Antibody mutations at an interface with 6-carboxy-5,6,7,8-tetrahydropterin synthase

The target is bacterial 6-carboxy-5,6,7,8-tetrahydropterin synthase: MYELTIIAEFEAAHRLPEYPGKCCRLHGHNWKVEVTIAGTKLNKQGMVIDFREFKSAVGKVIDQLDHYYLNELEAFQEVYPTAENIAKYIYDKLNDHPSFTDASDLNVRCITVWESPRSAVKYCPGE

The starting antibody Fv, numbered sequentially along each chain: VH: EVQLVESGAEVKKPGSSVKVSCKASGGSFSIYVISWVRQAPGQGLEWMGRIFPIIGSTRYAQKFQGRVTITADESTSTAYMELSSLRSEDTAVYYCARGSREHFGGDMAYWGQGTTVTVSS VL: QSALTQPASVSGSLGQSVTISCTGTSSDVEYYNSVSWYQQHPGKAPNLMIYDTNRASGVSNRFSGSKSGNTASLTISGLQAEDEADYYCSSKNIDGIRVFGGGTKLTVL

In silico complex, binder last:
């Protein structure tokens, strides 16, 4: 079994109403996202998946968040855009991507969302 | 309703700097990307860079890295582009542009009228 | 040299359709996920027409965008005299750096 990881970044604004301190006001972050997938089969070129394809799939999801005010997105109308909920959003959207829905030997393992250089949330469903 | 108004035309000498302003009205300022694009006479569009004001983060095209500085003043809803060490090749119309919430990744939905910068001796 | 290649010019007659291509050429750029199209009339600022495959607000349904592999296409049906302009594609690489294609002059015959 092989695990593959890529790192992506996005910039977005958010606020967390009812949280004391600066987080209840509108502010922005440089968000770092680590995506780990697992696979067992190699293609004819000895790869689980071409990293270009992997990055493209992640990029499509990241583009839905980049340079938005997250609280205004439909996904965050009933939950606050916390690092936890952002990580879950990315996980769910990646699992809907054809690169993973069409490949029975690939699965998304973990999403790690860095809200700052020293603070991250890791979302690993089923583990 | 959204309007971007740029500062007036400038004539500069080689080796000097120019700073163009872009005042935004008709909506929020800090949550939208402001981009700078130039166009030399008879040439195509050239993306220079952008700022995301709420963070203050910038990105610059490699060609301009080290010569361009993009800033924003949230209190006046104004973005600035400063280009230093000017040469004749920098003669162009300089546009600012703003993203919208309807477009991915800060696409350039609203444009200023353009600022002509002429670099001559 | 641009990471996005467009034909220098295309032409079509009134009422016909034309297609303008935009192809990624840089090996350092991932698959283009989103390509935007801009129209520019002489002496005017560019105008956003298409983002990804969606028309910008107020843009005629005669304009449509599509993508296949590493090539995006702008199709203009029912050509009108006012469609004569320069057209630019644009996309963003993985590092968040945006580029424009070299532009295509559309002539309406």
């Amino acid at each position: 079994m092989y695990e593959l990881t890529i790192i992506a970044e996005f910039e977005a604004a958010h606020r967390l109403p009812e949280y004391p301190g600066k987080c209840c006001r509108l502010h922005g972050h440089n968000w770092k996202v680590e995506v780990t997938i697992a696979g067992t089969k190699l293609n004819k070129q000895g790869m689980v998946i071409d990293f270009r394809e992997f990055k493209s799939a992640v990029g499509k999801v990241i583009d839905q968040l980049d340079h938005y005010y997250l609280n205004e997105l439909e996904a965050f109308q009933e939950v606050y855009p916390t690092a936890e909920n952002i990580a879950k959003y990315i996980y769910d959207k990646l699992n809907d991507h054809p690169s993973f829905t069409d490949a029975s030997d690939l699965n998304v393992r973990c999403i790690t969302v860095w809200e700052s250089p020293r603070s991250a949330v890791k979302y690993c469903p089923g583990e | 309703e959204v309007q971007l108004v740029e500062s007036g035309a400038e004539v500069k000498k080689p080796g000097s700097s120019v700073k163009v302003s872009c005042k935004a009205s008709g909506g929020s300022f800090s949550i939208y990307v402001i981009s700078w694009v130039r166009q030399a006479p008879g040439q195509g569009l050239e993306w220079m860079g952008r700022i995301f004001p709420i963070i203050g983060s910038t990105r610059y095209a490699q060609k301009f890295q080290g010569r361009v500085t993009i800033t924003a003043d949230e209190s006046t809803s104004t973005a600035y582009m400063e280009l230093s060490s000017l040469r004749s090749e920098d003669t162009a119309v300089y546009y600012c542009a703003r993203g919208s919430r309807e477009h991915f990744g800060g696409d350039m939905a609203y444009w200023g009228q353009g600022t002509t910068v002429t670099v001559s001796s | 040299q641009s990471a996005l290649t467009q034909p220098a010019s295309v032409s079509g007659s009134l009422g016909q359709s034309v297609t303008i291509s935009c192809t990624g050429t840089s090996s350092d750029v991932e698959y283009y996920n989103s390509v935007s199209w801009y129209q520019q009339h002489p002496g005017k600022a560019p105008n956003l027409m298409i983002y990804d495959t969606n028309r910008a607000s107020g843009v005629s349904n005669r304009f449509s965008g599509s993508k296949s592999g590493n090539t995006a296409s702008l199709t203009i049906s029912g050509l009108q005299a006012e469609d004569e302009a320069d057209y630019y594609c644009s996309s963003k690489n993985i590092d968040g750096i945006r580029v424009f294609g070299g532009g295509t002059k559309l002539t309406v015959l």

All structures and binding outcomes here are computed predictions rather than measurements.

1. The first mutant combines heavy Ile55Asn with light Ile94Asp. Heavy Ile55, in CDR-H2, rests against target Glu11, Gly28 and His29, while light Ile94, in CDR-L3, grazes target Lys55. The pair is predicted to impair binding, so the starting design remains the current lead. No reliable binding arrangement emerges, possibly because polar asparagine replaces a useful hydrophobic surface.

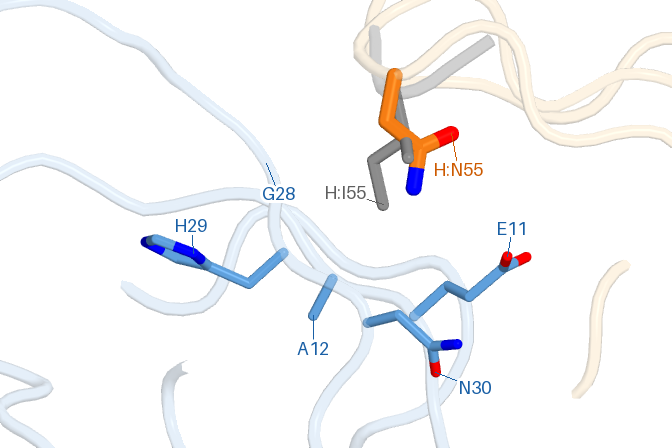
Heavy Ile55Asn near target Glu11, Gly28 and His29, with the old side chain gray, the new one orange and target residues blue. Only one of the repeated predictions is pictured each time, with dashes for its possible hydrogen bonds; only those that persist from model to model count as bonds in the text.

2. Heavy Ile54Ser comes with light Ile94Glu. Heavy Ile54, also in CDR-H2, lies against target Ala13, Leu26 and His27; light Ile94 just reaches target Lys55. This mutant comes out far behind in the prediction and cannot be placed with confidence. Serine is probably too small and polar for this patch, although the added negative charge may contribute.

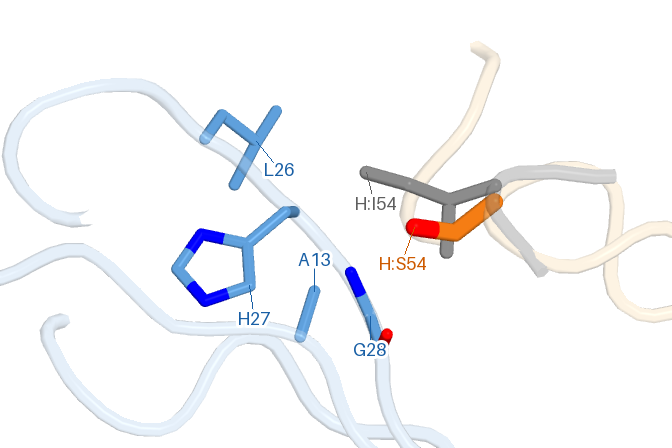
Heavy Ile54Ser beside target Ala13, Leu26 and His27.

3. Heavy Phe52Gln and heavy Ile54Thr both alter CDR-H2. The phenylalanine covers target Glu11, Ala12 and His67, and the isoleucine meets the patch around target Leu26. The result is a much poorer predicted binder. Its placement is uncertain, but the loss suggests that this loop needs substantial nonpolar side chains.

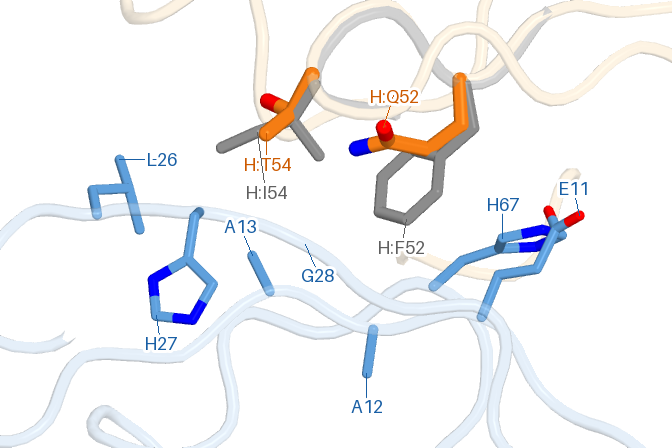
Heavy Phe52Gln and Ile54Thr, overlaid on the earlier complex, near target Glu11, Leu26 and His67.

4. Heavy Ile55Leu is paired with heavy Phe104Ala in CDR-H3. The isoleucine contacts target Glu11, Gly28 and His29, and the phenylalanine leans on target Gln64. The mutant is superior by the score and becomes the current lead, carrying both mutations forward. Leucine keeps the same partners, alanine brushes target Asp63 and Tyr68, and heavy Ile54 gains contact with target Gly28. Leucine may fit more comfortably, or removing the ring may let CDR-H3 settle; the effects cannot be separated.

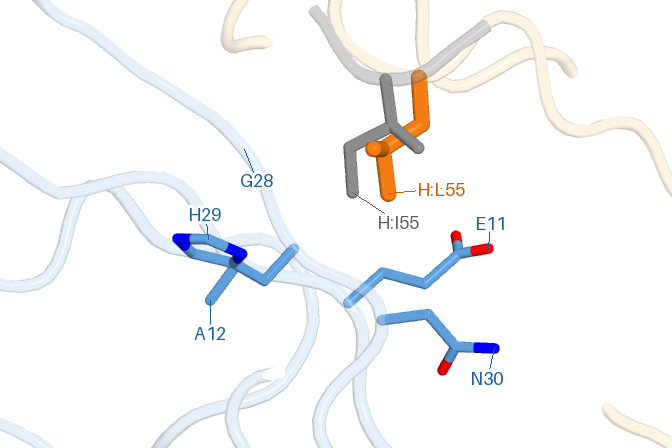
Heavy Ile55Leu beside target Glu11, Gly28 and His29.

5. Next come heavy Tyr32Phe, at a CDR-H1 position without lasting target contact, and heavy Ser57Lys, replacing a CDR-H2 serine that hydrogen-bonds to target Glu11. Together they are computed to be unfavorable. Yet lysine forms a salt bridge with target Glu11 and a hydrogen bond to target Asn30, while phenylalanine stays off the interface. These contacts do not explain the decline.

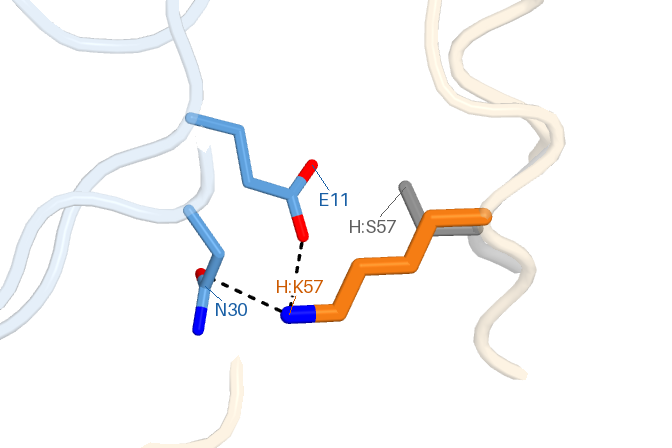
Heavy Ser57Lys with target Glu11 and Asn30.

6. Heavy Arg101Tyr and heavy His103Phe change CDR-H3, where the arginine forms a salt bridge with target Glu72 and the histidine's backbone hydrogen-bonds to target Tyr68. By the score, this mutant is inferior to the current lead. The backbone bond survives, and the new tyrosine lies against target Tyr68 and Glu72. That packing apparently fails to replace the lost charge pair.

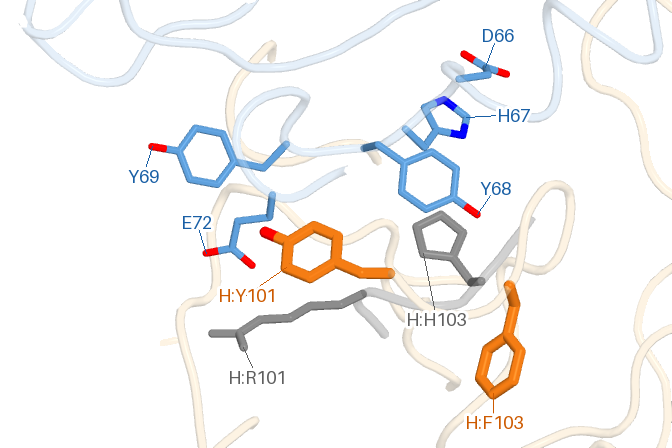
Heavy Arg101Tyr and His103Phe near target Tyr68 and Glu72.

7. Heavy Ile54Leu accompanies heavy Arg101Ile. In the current lead, the isoleucine touches target Leu26, His27 and Gly28, and the arginine pairs with target Glu72. The prediction puts this mutant behind. Leucine meets target Ala13 instead, and the new isoleucine hardly reaches target Glu72. Altered packing and the missing charge probably outweigh gains elsewhere, including a salt bridge between light Glu30 and target Lys55.

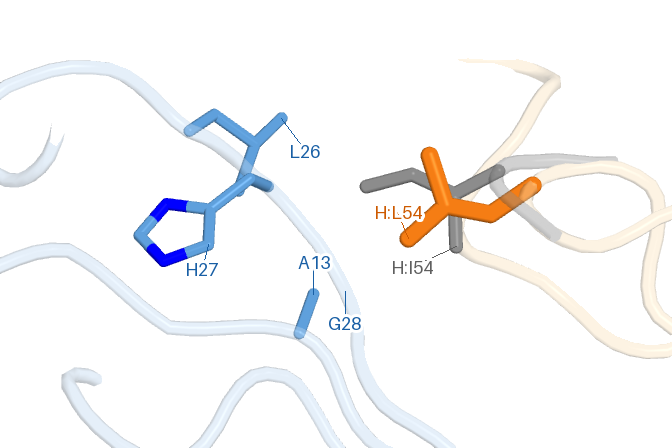
Heavy Ile54Leu among target Ala13, Leu26, His27 and Gly28.

8. Heavy Gly106Lys in CDR-H3 joins light Tyr31Val in CDR-L1. The old residues make only glancing contact, with target His67 and Lys55 respectively. Predicted binding is essentially unchanged, and neither mutation is kept. Lysine hydrogen-bonds to the backbone of target Asp63 and Asp66, and valine meets target Ser56. The cost of ordering and desolvating a long charged side chain may offset these additions.

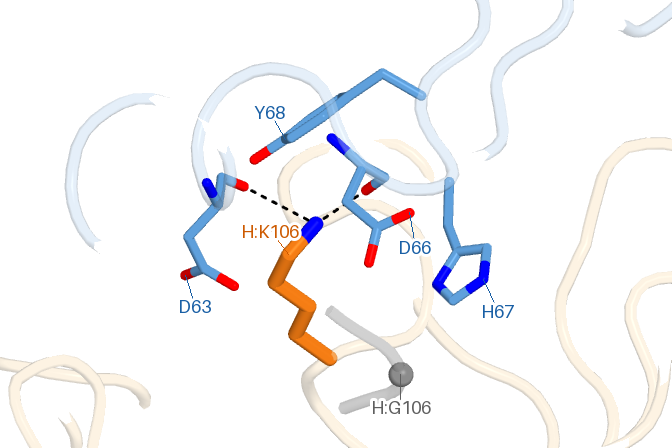
Heavy Gly106Lys near target Asp63, Asp66 and His67.

9. Heavy Phe52Lys and heavy Leu55Thr replace residues that both touch target Glu11, with the ring also reaching target Ala12 and His67 and the leucine target Gly28 and His29. The combination is computed to be strongly unfavorable, and no dependable complex is modelled. Even beside an acidic residue, a positive charge seems no substitute for hydrophobic packing, though threonine may share the blame.

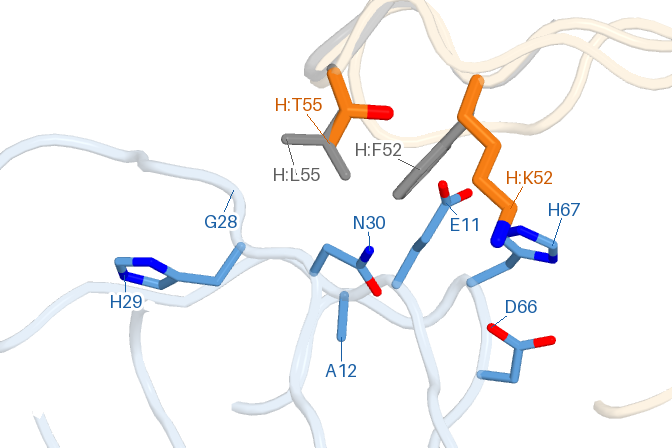
Heavy Phe52Lys and Leu55Thr, overlaid on the earlier complex, near target Glu11, His29 and His67.

10. Heavy Arg101Pro changes the partner of target Glu72, while light Arg98Leu changes a CDR-L3 residue with no persistent target contact. This mutant is a poorer predicted binder. Proline only skims target Tyr68 and Glu72, and light Asp52 gains a salt bridge with target Lys60. As with tyrosine and isoleucine at heavy position 101, losing the charge pair is a plausible cause.

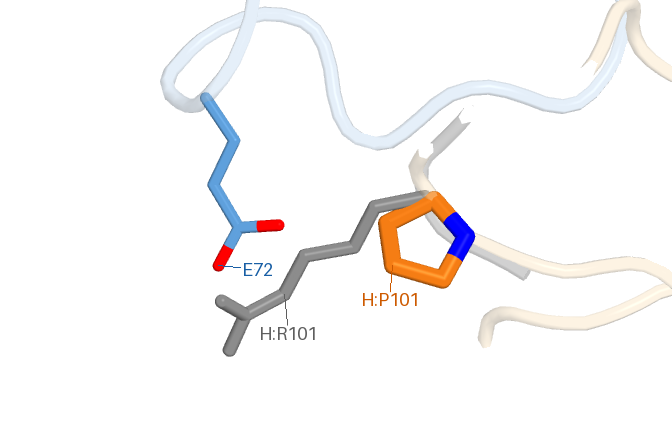
Heavy Arg101Pro beside target Glu72.

11. Heavy Ser30Ile is combined with light Ile94Phe. The serine, in CDR-H1, grazes target Leu26, and light Ile94 has no consistent partner in the current lead. These mutations are predicted to improve binding, and both pass into the new current lead. Heavy Ile30 remains marginal, whereas light Phe94 settles against target Ile6, Ile7, Ala8 and Lys55. An aromatic ring covering this nonpolar stretch of strand is the likely explanation, although neither mutation is tested alone.

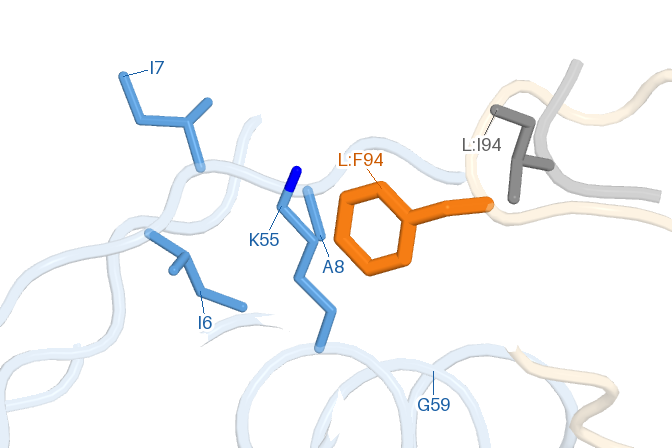
Light Ile94Phe near target Ile6, Ile7, Ala8 and Lys55.

12. Heavy Leu55Ile restores the original residue beside target Glu11, Gly28 and His29, while heavy Gly105Trp replaces a CDR-H3 glycine that shares a backbone hydrogen bond with target Asp66. The mutant comes out behind in the prediction. Isoleucine retains leucine's partners, but tryptophan finds no stable contact, and heavy Ala104 loses target Tyr68. Glycine's small size and flexibility may be what lets this loop approach closely.

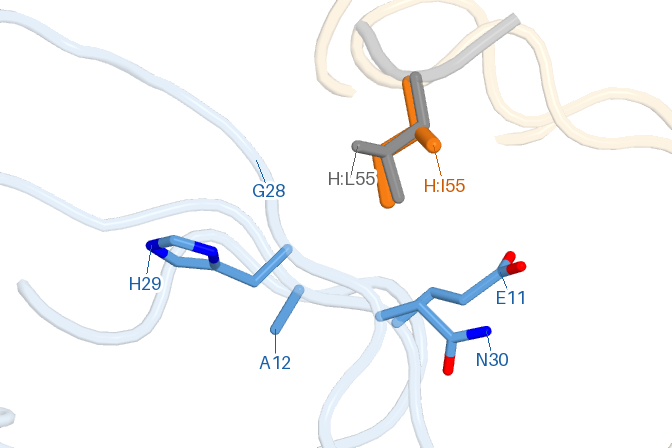
Heavy Leu55Ile beside target Glu11, Gly28 and His29.

13. Heavy Ile31Trp in CDR-H1 comes with light Ser34Lys in CDR-L1. The isoleucine sits against target Leu26 and Tyr69, and the serine lightly touches target Asp63. This pair is inferior by the score. Tryptophan keeps the same partners, and lysine still only brushes target Asp63, so the contacts offer no clear reason.

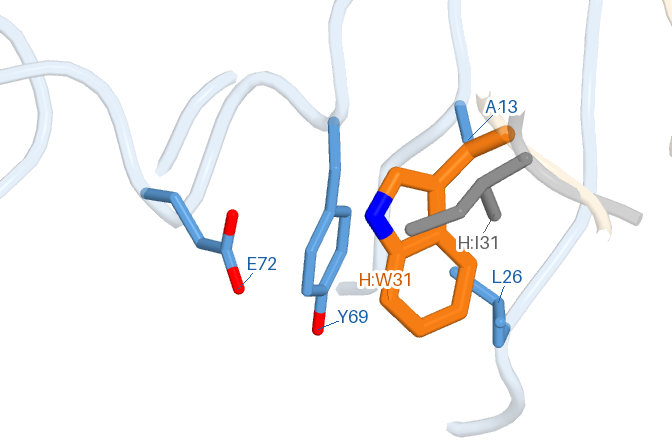
Heavy Ile31Trp near target Leu26 and Tyr69.

14. Heavy Leu55His is paired with light Glu30Trp in CDR-L1. The leucine lies over target Glu11, Gly28 and His29, and the glutamate rests against target Arg52. The mutations are predicted to impair binding severely and are dropped. Histidine shifts to target Asn30, while tryptophan stays on target Arg52 and adds a backbone hydrogen bond to target Ser56. Lost CDR-H2 packing probably matters, as may repulsion where light Lys67 now approaches target Lys60.

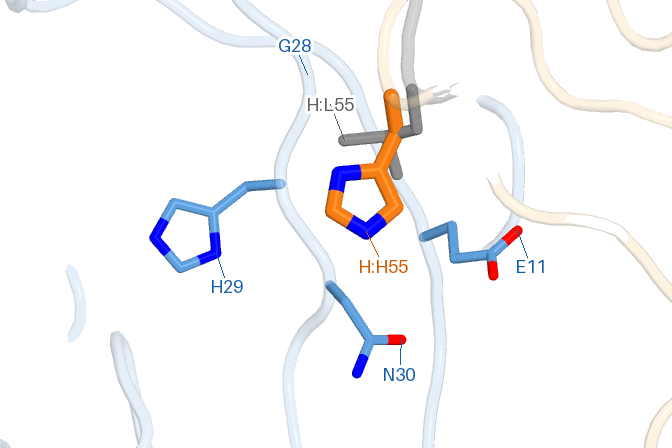
Heavy Leu55His among target Glu11, Gly28, His29 and Asn30.

The best design overall is mutant 11, which carries heavy Ser30Ile, Ile55Leu and Phe104Ala together with light Ile94Phe. It is a far better predicted binder than the starting antibody, and its interface is modelled with moderate confidence.

Its sequence is: VH: EVQLVESGAEVKKPGSSVKVSCKASGGSFIIYVISWVRQAPGQGLEWMGRIFPILGSTRYAQKFQGRVTITADESTSTAYMELSSLRSEDTAVYYCARGSREHAGGDMAYWGQGTTVTVSS VL: QSALTQPASVSGSLGQSVTISCTGTSSDVEYYNSVSWYQQHPGKAPNLMIYDTNRASGVSNRFSGSKSGNTASLTISGLQAEDEADYYCSSKNFDGIRVFGGGTKLTVL

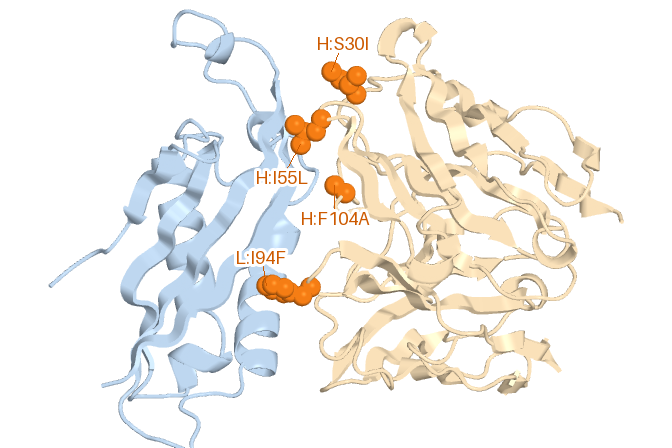
The whole final complex, with the target pale blue, the binder pale orange and side chains that differ from the start as orange spheres.

Against this target, the predictions favor a hydrophobic CDR-H2: aromatic heavy Phe52 against target Glu11, Ala12 and His67, with aliphatic heavy Ile54 and Leu55 along target Leu26 to His29. They also favor a design with an aromatic ring at light position 94, facing target Ile6 to Ala8. Complementary charges complete the modelled interface, pairing heavy Arg50 with target Glu11, heavy Arg101 with target Glu72, and light Lys92 with target Asp63 and Asp66. Small residues at heavy positions 104 and 105 appear to suit the surface around target Asp66 and Tyr68.

Because the mutations come in pairs, these preferences are inferences. The predictions argue most strongly against polar or charged replacements at heavy positions 52, 54 and 55. They also disfavor mutants that remove the charge at heavy position 101, put lysine at heavy position 57, or put tryptophan at heavy position 31 or 105.